Engineer: The target is a putative LmbE-like protein from Cyanophyceae: MLKLSLNQLRIALGAVVRDANYNILYNWLLRLKSQPLEANKKPAIVFSPHQDDETIGCGGMIALKRSLGIPVKVVFLTDGRYGSKPDWVHPENVIQYRQEEAHKALEVLGIEASQAEFLNQTDGSLAHLSSEKHNLLTAQLVEILQSFEPQEVYVPHHQDGHPDHEATYYLVQSAIEQSKMQIELLQYPIWMMWRNPLSSHQYFHKNVSAYRLSIGNFKHKKHQAIAAYKSQTPNLPSSFKQAIYSSYEMFFKN

The starting nanobody, numbered sequentially, is: EVQLVESGGGVVQPGGSLRLSCAASGFTDRPRLSYWYRQAAGIERELIAAITRGGFAVYVDSVKGRFTISRDNSENTMYLQMNSLRAEDTGLYYCARRDLVLGPNIGFPYYKDSWGQGTLVTVSS

Folding the sequences together gives this model.
Amino acid sequence: MLKLSLNQLRIALGAVVRDANYNILYNWLLRLKSQPLEANKKPAIVFSPHQDDETIGCGGMIALKRSLGIPVKVVFLTDGRYGSKPDWVHPENVIQYRQEEAHKALEVLGIEASQAEFLNQTDGSLAHLSSEKHNLLTAQLVEILQSFEPQEVYVPHHQDGHPDHEATYYLVQSAIEQSKMQIELLQYPIWMMWRNPLSSHQYFHKNVSAYRLSIGNFKHKKHQAIAAYKSQTPNLPSSFKQAIYSSYEMFFKN
Amino acid sequence: EVQLVESGGGVVQPGGSLRLSCAASGFTDRPRLSYWYRQAAGIERELIAAITRGGFAVYVDSVKGRFTISRDNSENTMYLQMNSLRAEDTGLYYCARRDLVLGPNIGFPYYKDSWGQGTLVTVSS
């Protein structure tokens, strides 16, 4: 074992515990509590707080719909500036580099450049927007909904645990309500299951509305798209590989 | 050349009304968003109102119920109807528009904002 500080050892043990909990909860939800979600032909928008969330959570669904010629748009809310910064990415180029990674990932999934939009909110800011920024962002979200006319919208789970992810859910839900459009809202998990056991016990007893989508061979396109995020993938929890390599994607409804 | 030109500013007494106009020329498409900012002396510019292509509008709290943003059918002209004007509404009013344009070198779209020069509104008692 390498020589670690006490703080580094505590962090490493915490990650191991969260990975184990993720694996248990993921399999519990997938195998025992989820209902099948049928593939459909509904145009969709995926709202992604950061560049990679859309592929981790929805990459198979995106590839599946796009293989059938179904319109799919991806909207990135933040610029991702506080994500992982490997040594080979200069700090002043992070935003541009993450946008380039996103375009490469989306090309693999079948999304043309014209169907990717970047709203460039500051990473980490979505839960604490000033009234002015909140109003302008709301108008942008409503405009996107009105312009694209999706039948489905995909957002992070409202209890995903990351402030930007939870804020994205509420911002988009509010935009849908204010637009007066009839849109089905689906939630994808990113961090929701990566937590200590004490904070996750409710999901074993709660009546959850979990759905599993079979993505079949589109998992290979999902894996390829995730690999395009070279700056981010080395720092993902090891348990995320279970979801990345899965033949299913999991979504939640309220 | 692309231009935004504000008009309709002037001097008005408290409680009065003004209608600002923003004429756009040289643009090929309808904007994704159109909006008004104002700047009082010594203060940063603030968003007043924004409107989408579909007519959805947002307002800052201080003007809600008094100001109405709108656009004509051609969507080349945007308006701000200002009623029940107060002294604190004095300032330089800028129109702006946000367009989605295709980048020349990489071929993917980006948002571009265009700004007018401003029209002065003075509310004096």
């Amino acid at each position: 074992m390498l020589k670690l500080s006490l703080n580094q050892l505590r962090i490493a043990l915490g990650a191991v515990v969260r990975d184990a909990n993720y694996n248990i909860l993921y399999n519990w939800l997938l195998r025992l509590k989820s209902q099948p979600l049928e593939a459909n032909k509904k145009p969709a928008i995926v709202f992604s707080p950061h560049q990679d969330d859309e592929t981790i959570g929805c990459g198979g669904m995106i590839a599946l719909k796009r293989s059938l010629g179904i319109p799919v748009k991806v909207v990135f809310l933040t610029d991702g500036r506080y994500g992982s910064k490997p040594d080979w990415v200069h700090p002043e180029n992070v935003i541009q580099y993450r946008q380039e990674e996103a375009h490469k990932a989306l090309e693999v999934l079948g999304i043309e450049a014209s169907q990717a939009e970047f709203l460039n909110q500051t990473d980490g800011s979505l839960a604490h927007l000033s009234s002015e920024k909140h109003n302008l962002l709301t108008a942008q979200l409503v405009e996107i909904l009105q312009s694209f006319e999706p039948q489905e919208v995909y957002v992070p789970h409202h209890q995903d645990g990351h402030p930007d992810h939870e804020a994205t859910y509420y911002l988009v839900q509010s935009a849908i309500e204010q637009s007066k459009m009839q849109i089905e809202l689906l939630q994808y998990p990113i961090w929701m299951m990566w937590r200590n056991p004490l904070s996750s016990h409710q999901y074993f007893h709660k009546n959850v509305s979990a759905y599993r989508l079979s993505i079949g061979n589109f998992k290979h396109k999902k894996h390829q798209a995730i690999a395009a995020y070279k700056s981010q993938t080395p720092n993902l929890p090891s348990s995320f590989k279970q979801a990345i390599y899965s033949s299913y994607e999991m979504f939640f409804k309220n | 050349e692309v231009q935004l030109v504000e008009s309709g500013g002037g001097v008005v007494q408290p409680g009065g009304s003004l209608r600002l106009s923003c004429a756009a020329s040289g643009f090929t498409d309808r904007p994704r968003l159109s909006y008004w900012y104002r700047q009082a002396a010594g203060i940063e510019r603030e968003l007043i109102a924004a409107i989408t292509r579909g007519g959805f509008a947002v307002y800052v709290d201080s003007v809600k119920g008094r100001f109405t943003i709108s656009r004509d059918n051609s969507e080349n002209t945007m308006y701000l109807q200002m009623n029940s004007l107060r002294a604190e509404d004095t300032g330089l009013y800028y129109c702006a528009r946000r367009d989605l344009v295709l980048g020349p070198n990489i071929g993917f779209p980006y948002y571009k904002d265009s700004w007018g020069q401003g029209t002065l509104v003075t509310v004096s008692s």

Analyst: All structures and binding outcomes here are computed predictions, not measurements.

Engineer: The first mutant is T52V, R53K and R98H. Binder Thr52 meets target Ala139, Glu143 and Gln146, Arg53 pairs with target Glu143, and Arg98 hydrogen-bonds to target Gln140. For predicted binding, is this an upgrade or a downgrade?

Analyst: A large downgrade, with no reliable pose. Losing threonine's hydroxyl and both arginines may undo several polar contacts at once.

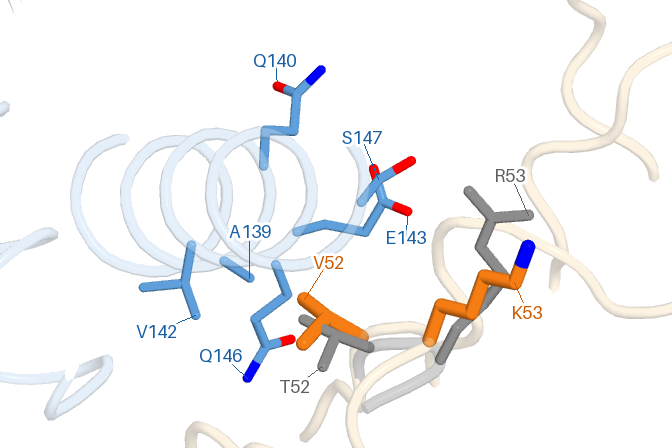
T52V and R53K are overlaid on the earlier pose near target Glu143, Gln146 and Ser147, with old side chains gray, new ones orange and target residues blue. Only one of the repeated predictions is pictured each time, with dashes for its possible hydrogen bonds; a bond that most other predictions lack is treated as absent in the text.

Engineer: Binder Val58 rests against target Asn135 and Ala139, and Phe108 against target His103 and Ala113. Do V58I and F108T weaken predicted binding?

Analyst: No, they strengthen it, making this the current lead. Ile58 meets target Asn135 and Thr138, while Thr108 keeps only target His103. Binder Phe56 loses target Thr138 and Ala139. The larger isoleucine may fit the helix better, but either change could be responsible.

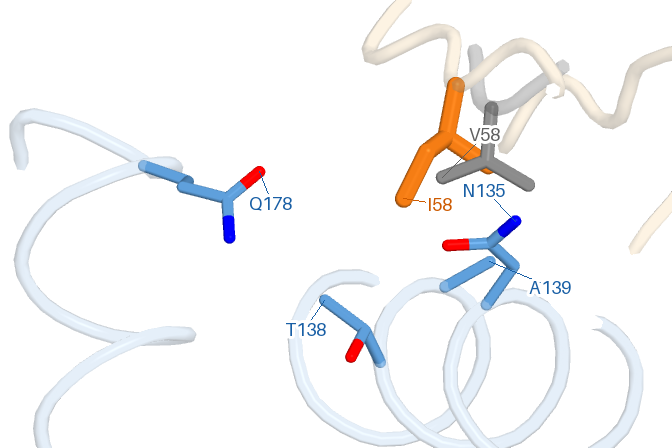
V58I is shown beside target Asn135, Thr138 and Ala139.

Engineer: Binder Arg98 hydrogen-bonds to target Gln140, Asn105 has no stable contact, and Ile106 grazes target Ala113. Would R98L, N105V and I106Y alter predicted binding relative to the current lead?

Analyst: Yes, it weakens. Leu98 lies against target Gln140, and the other two gain nothing. Binder Arg32 and Arg53 lose their salt bridges to target Glu143, and Arg32 sits near the target's positive Lys73, which may explain the decline.

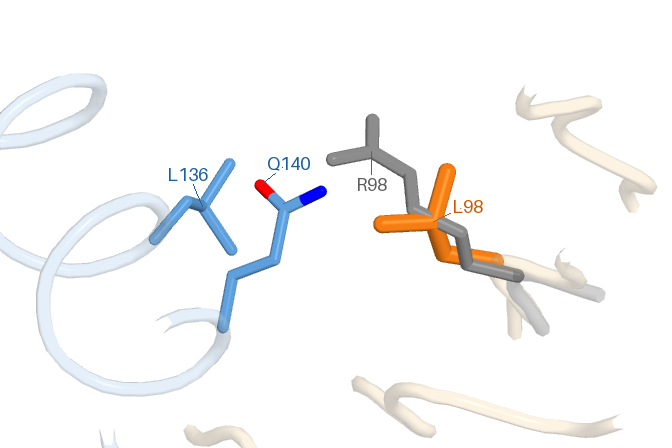
R98L is shown with target Leu136 and Gln140.

Engineer: Binder Gly54 brushes target Gln146, Phe56 sits on target Val142 and Gln178, and Leu100 skims target Glu117. Is the G54E, F56L and L100V mutant affinity-enhancing, affinity-reducing or neutral?

Analyst: It is predicted to be strongly affinity-reducing, and its placement is uncertain. Leucine may not replace the ring's broad surface, and glutamate may be repelled by target Glu149.

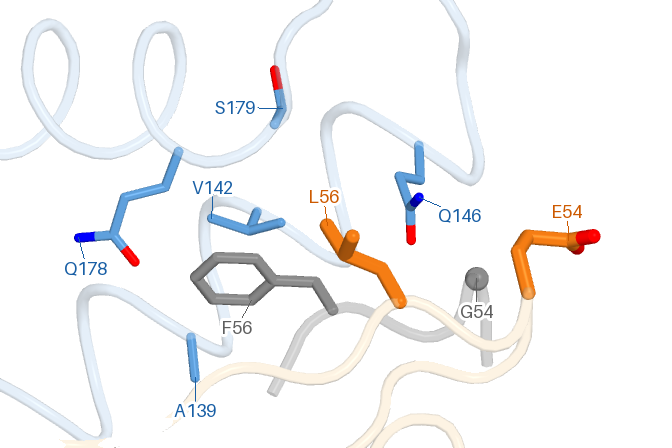
F56L and G54E appear near target Val142, Gln146 and Gln178.

Engineer: Binder Arg32 pairs with target Glu117 and Glu143, Arg53 with that same Glu143, and Arg98 bonds to target Gln140. Assume R32H, R53H and R98Y are introduced. Is binding predicted to drop?

Analyst: Yes, steeply, and no convincing complex emerges. Histidine is shorter and mostly uncharged, so it probably cannot sustain those salt bridges.

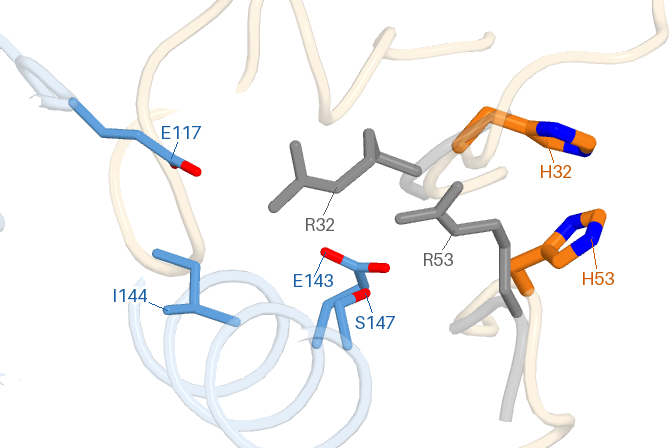
R32H and R53H are overlaid on the earlier pose near target Glu117 and Glu143.

Engineer: Binder Leu100 grazes target Glu117, while Leu102 and Asn105 lack lasting contacts. Are L100R, L102P and N105R a predicted upgrade or downgrade?

Analyst: Neither, so the current lead stays. Arg100 gains a salt bridge to target Glu117 and hydrogen bonds to the target backbone at Ser114 and Ala116. Pro102 stays free, and Arg105 brushes target His103. Repulsion between Arg100 and target Lys73 may offset the gains.

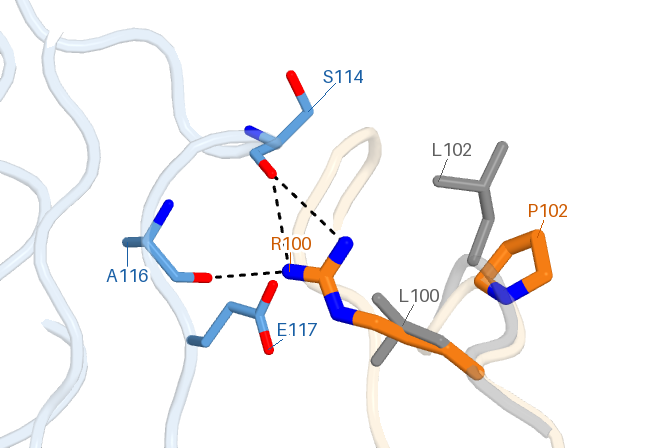
L100R and L102P are shown with target Ser114, Ala116 and Glu117.

Engineer: Binder Gly54 lightly touches target Gln146, Ile106 skims target Ala113, and Pro109 rests on target Ser114. Do G54K, I106T and P109Y make a weaker binder?

Analyst: No, a stronger one by prediction, and it becomes the current lead. Lys54 lies along target Gln146, hydrogen-bonds to its backbone and pairs with target Glu149. Tyr109 keeps target Ser114, and Thr106 has no steady partner. The new charge pair plausibly helps, even as binder Arg32 loses its bridge to target Glu143, but lysine's share is not isolated.

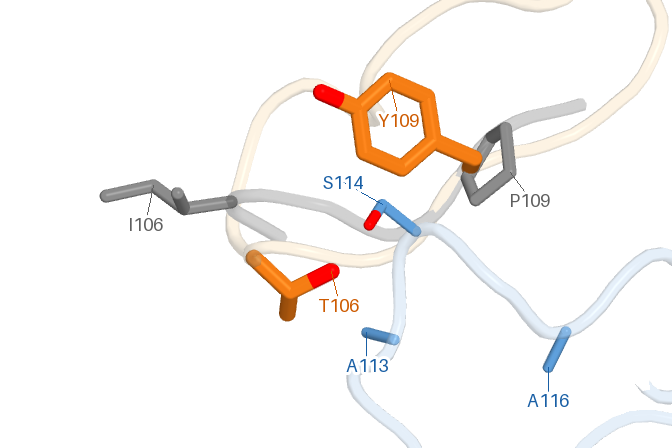
P109Y and I106T appear with target Ala113, Ser114 and Ala116.

Engineer: Binder Ala50 just reaches target Ala139, and Arg53 meets target Glu143 through packing and a backbone hydrogen bond. Would A50E and R53N make any difference?

Analyst: Yes, predicted binding is far weaker, without a dependable pose. Glutamate may put a charge in a tight space, and asparagine may be too short to replace arginine.

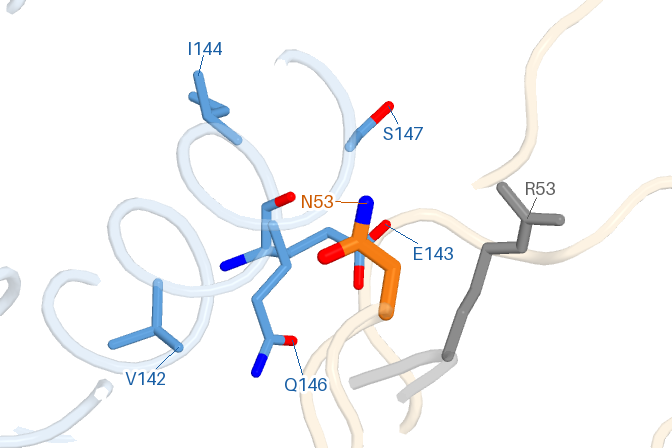
R53N is overlaid on the earlier pose near target Glu143, Gln146 and Ser147.

Engineer: Binder Thr52 hydrogen-bonds to target Gln146 and shares target Val142 with binder Phe56, while Arg98 bonds to target Gln140. How would you classify T52N, F56I and R98Y?

Analyst: As sharply affinity-reducing in the predictions. With no trustworthy pose, disrupted packing around target Val142 is only an inference.

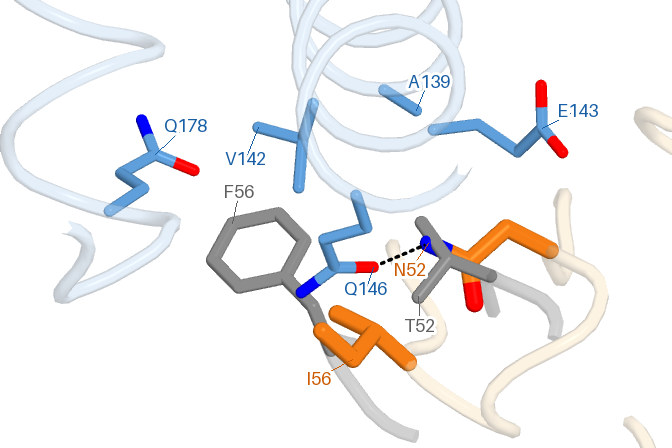
T52N and F56I are shown near target Val142, Gln146 and Gln178.

Engineer: Binder Pro31 grazes target Glu143, Lys54 engages target Gln146 and Glu149, and Phe56 covers target Val142 and Gln178. With P31I, K54S and F56M, is binding predicted to drop?

Analyst: Yes, a long way, and the pose is unresolved. Serine cannot form lysine's salt bridge, and flexible methionine may substitute poorly for a flat ring.

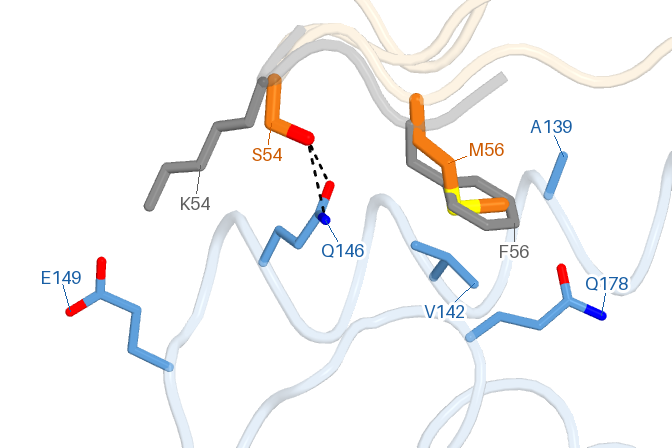
F56M and K54S appear beside target Val142, Glu149 and Gln178.

Engineer: Binder Arg32 pairs with target Glu117, while Thr52 and Phe56 both touch target Val142. Are R32Q, T52Y and F56W an upgrade or a downgrade?

Analyst: A large predicted downgrade, with no settled placement. Glutamine removes a charge, and two bulkier side chains may crowd the target helix.

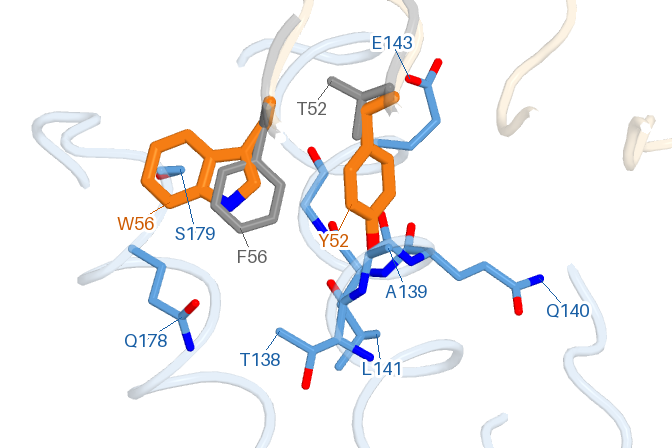
T52Y and F56W are overlaid on the earlier pose near target Val142, Glu143 and Gln178.

Engineer: Binder Arg98 hydrogen-bonds to target Gln140, while Leu102 and Tyr110 have no stable target partners. Do R98L, L102P and Y110S weaken predicted binding?

Analyst: No, it strengthens, and this becomes the current lead. Leu98 rests against target Gln140, and binder Gly107 gains a backbone-to-backbone hydrogen bond with target Ser114. The CDR3 loop may settle better. R98L also appears in a losing mutant and L102P in a neutral one, so Y110S or the surrounding sequence may matter.

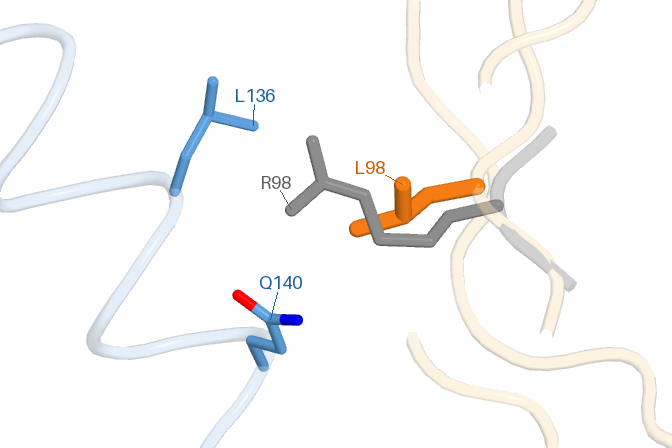
R98L is shown beside target Leu136 and Gln140.

Engineer: Binder Arg32 and Tyr111 both engage target Glu117, Tyr111 also covers target Leu119 and Gln140, and Gly107 bonds to target Ser114. Would the R32H, G107L and Y111V mutant bind differently?

Analyst: Yes, far more weakly by prediction, and the pose shifts. His32 has just a backbone hydrogen bond to target Glu143, Leu107 loses contact, and Val111 hardly reaches the surface. Losing the bonds to target Glu117 and Ser114 probably outweighs the contacts gained elsewhere.

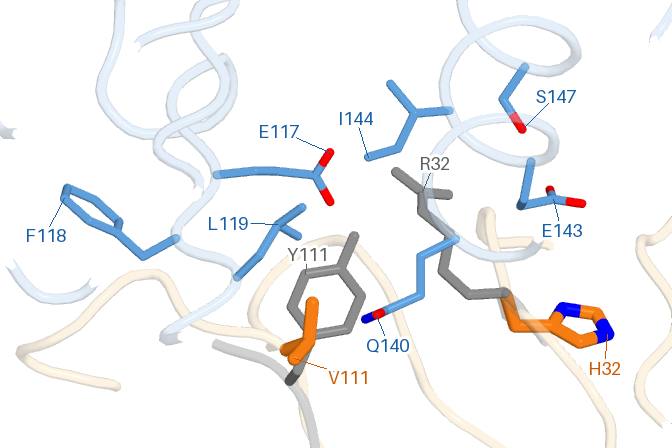
Y111V and R32H appear near target Glu117, Leu119, Gln140 and Glu143.

Engineer: Binder Arg30 bonds to the backbone of target Ser114 near target Lys73, Leu33 touches target Ala139, and Ser110 has no steady contact. Assuming R30S, L33V and S110G, is binding predicted to drop?

Analyst: Yes, it is. Ser30 loses contact, although Val33 touches target Ala139 and Gln140, and binder Thr52 leaves target Val142. The missing hydrogen bond, or a loop loosened by glycine, could contribute.

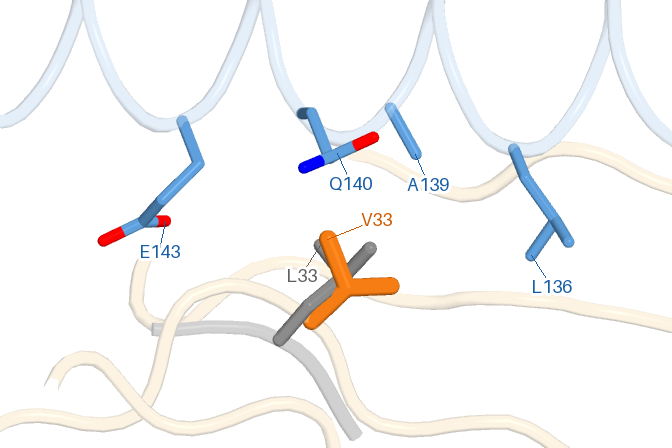
L33V is shown with target Leu136, Ala139 and Gln140.

Engineer: Which design is best overall?

Analyst: The current lead, carrying G54K, V58I, R98L, L102P, I106T, F108T, P109Y and Y110S. It has a confidently modelled interface and far better predicted binding than the start.

Its sequence is: EVQLVESGGGVVQPGGSLRLSCAASGFTDRPRLSYWYRQAAGIERELIAAITRKGFAIYVDSVKGRFTISRDNSENTMYLQMNSLRAEDTGLYYCARLDLVPGPNTGTYSYKDSWGQGTLVTVSS

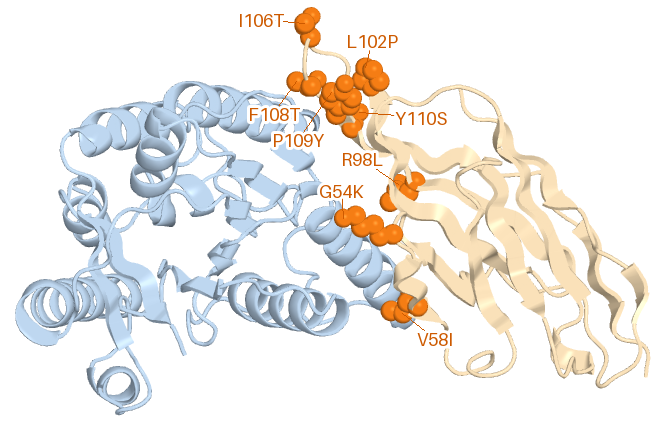
The final complex shows the target in pale blue and the binder in pale orange, with side chains that differ from the start as orange spheres.

Engineer: What does this target want from a binder?

Analyst: The predictions favor long, positive side chains facing its glutamates: binder Arg32 at target Glu117, Arg53 at target Glu143 and Lys54 at target Glu149. Along the target's helical surface, they favor the binder's small, hydrogen-bonding Thr52, aromatic Phe56, and aliphatic Leu33, Ile58 and Leu98. In CDR3, Gly107 allows a close backbone approach to target Ser114, while Tyr111 offers a hydrogen bond to target Glu117 and a ring to target Leu119.

They argue against shortening the binder's arginines at 30, 32 and 53, replacing Thr52 or Phe56, shrinking Tyr111, or adding acids at 50 and 54. Every mutant combines changes, so each single-position preference remains an inference.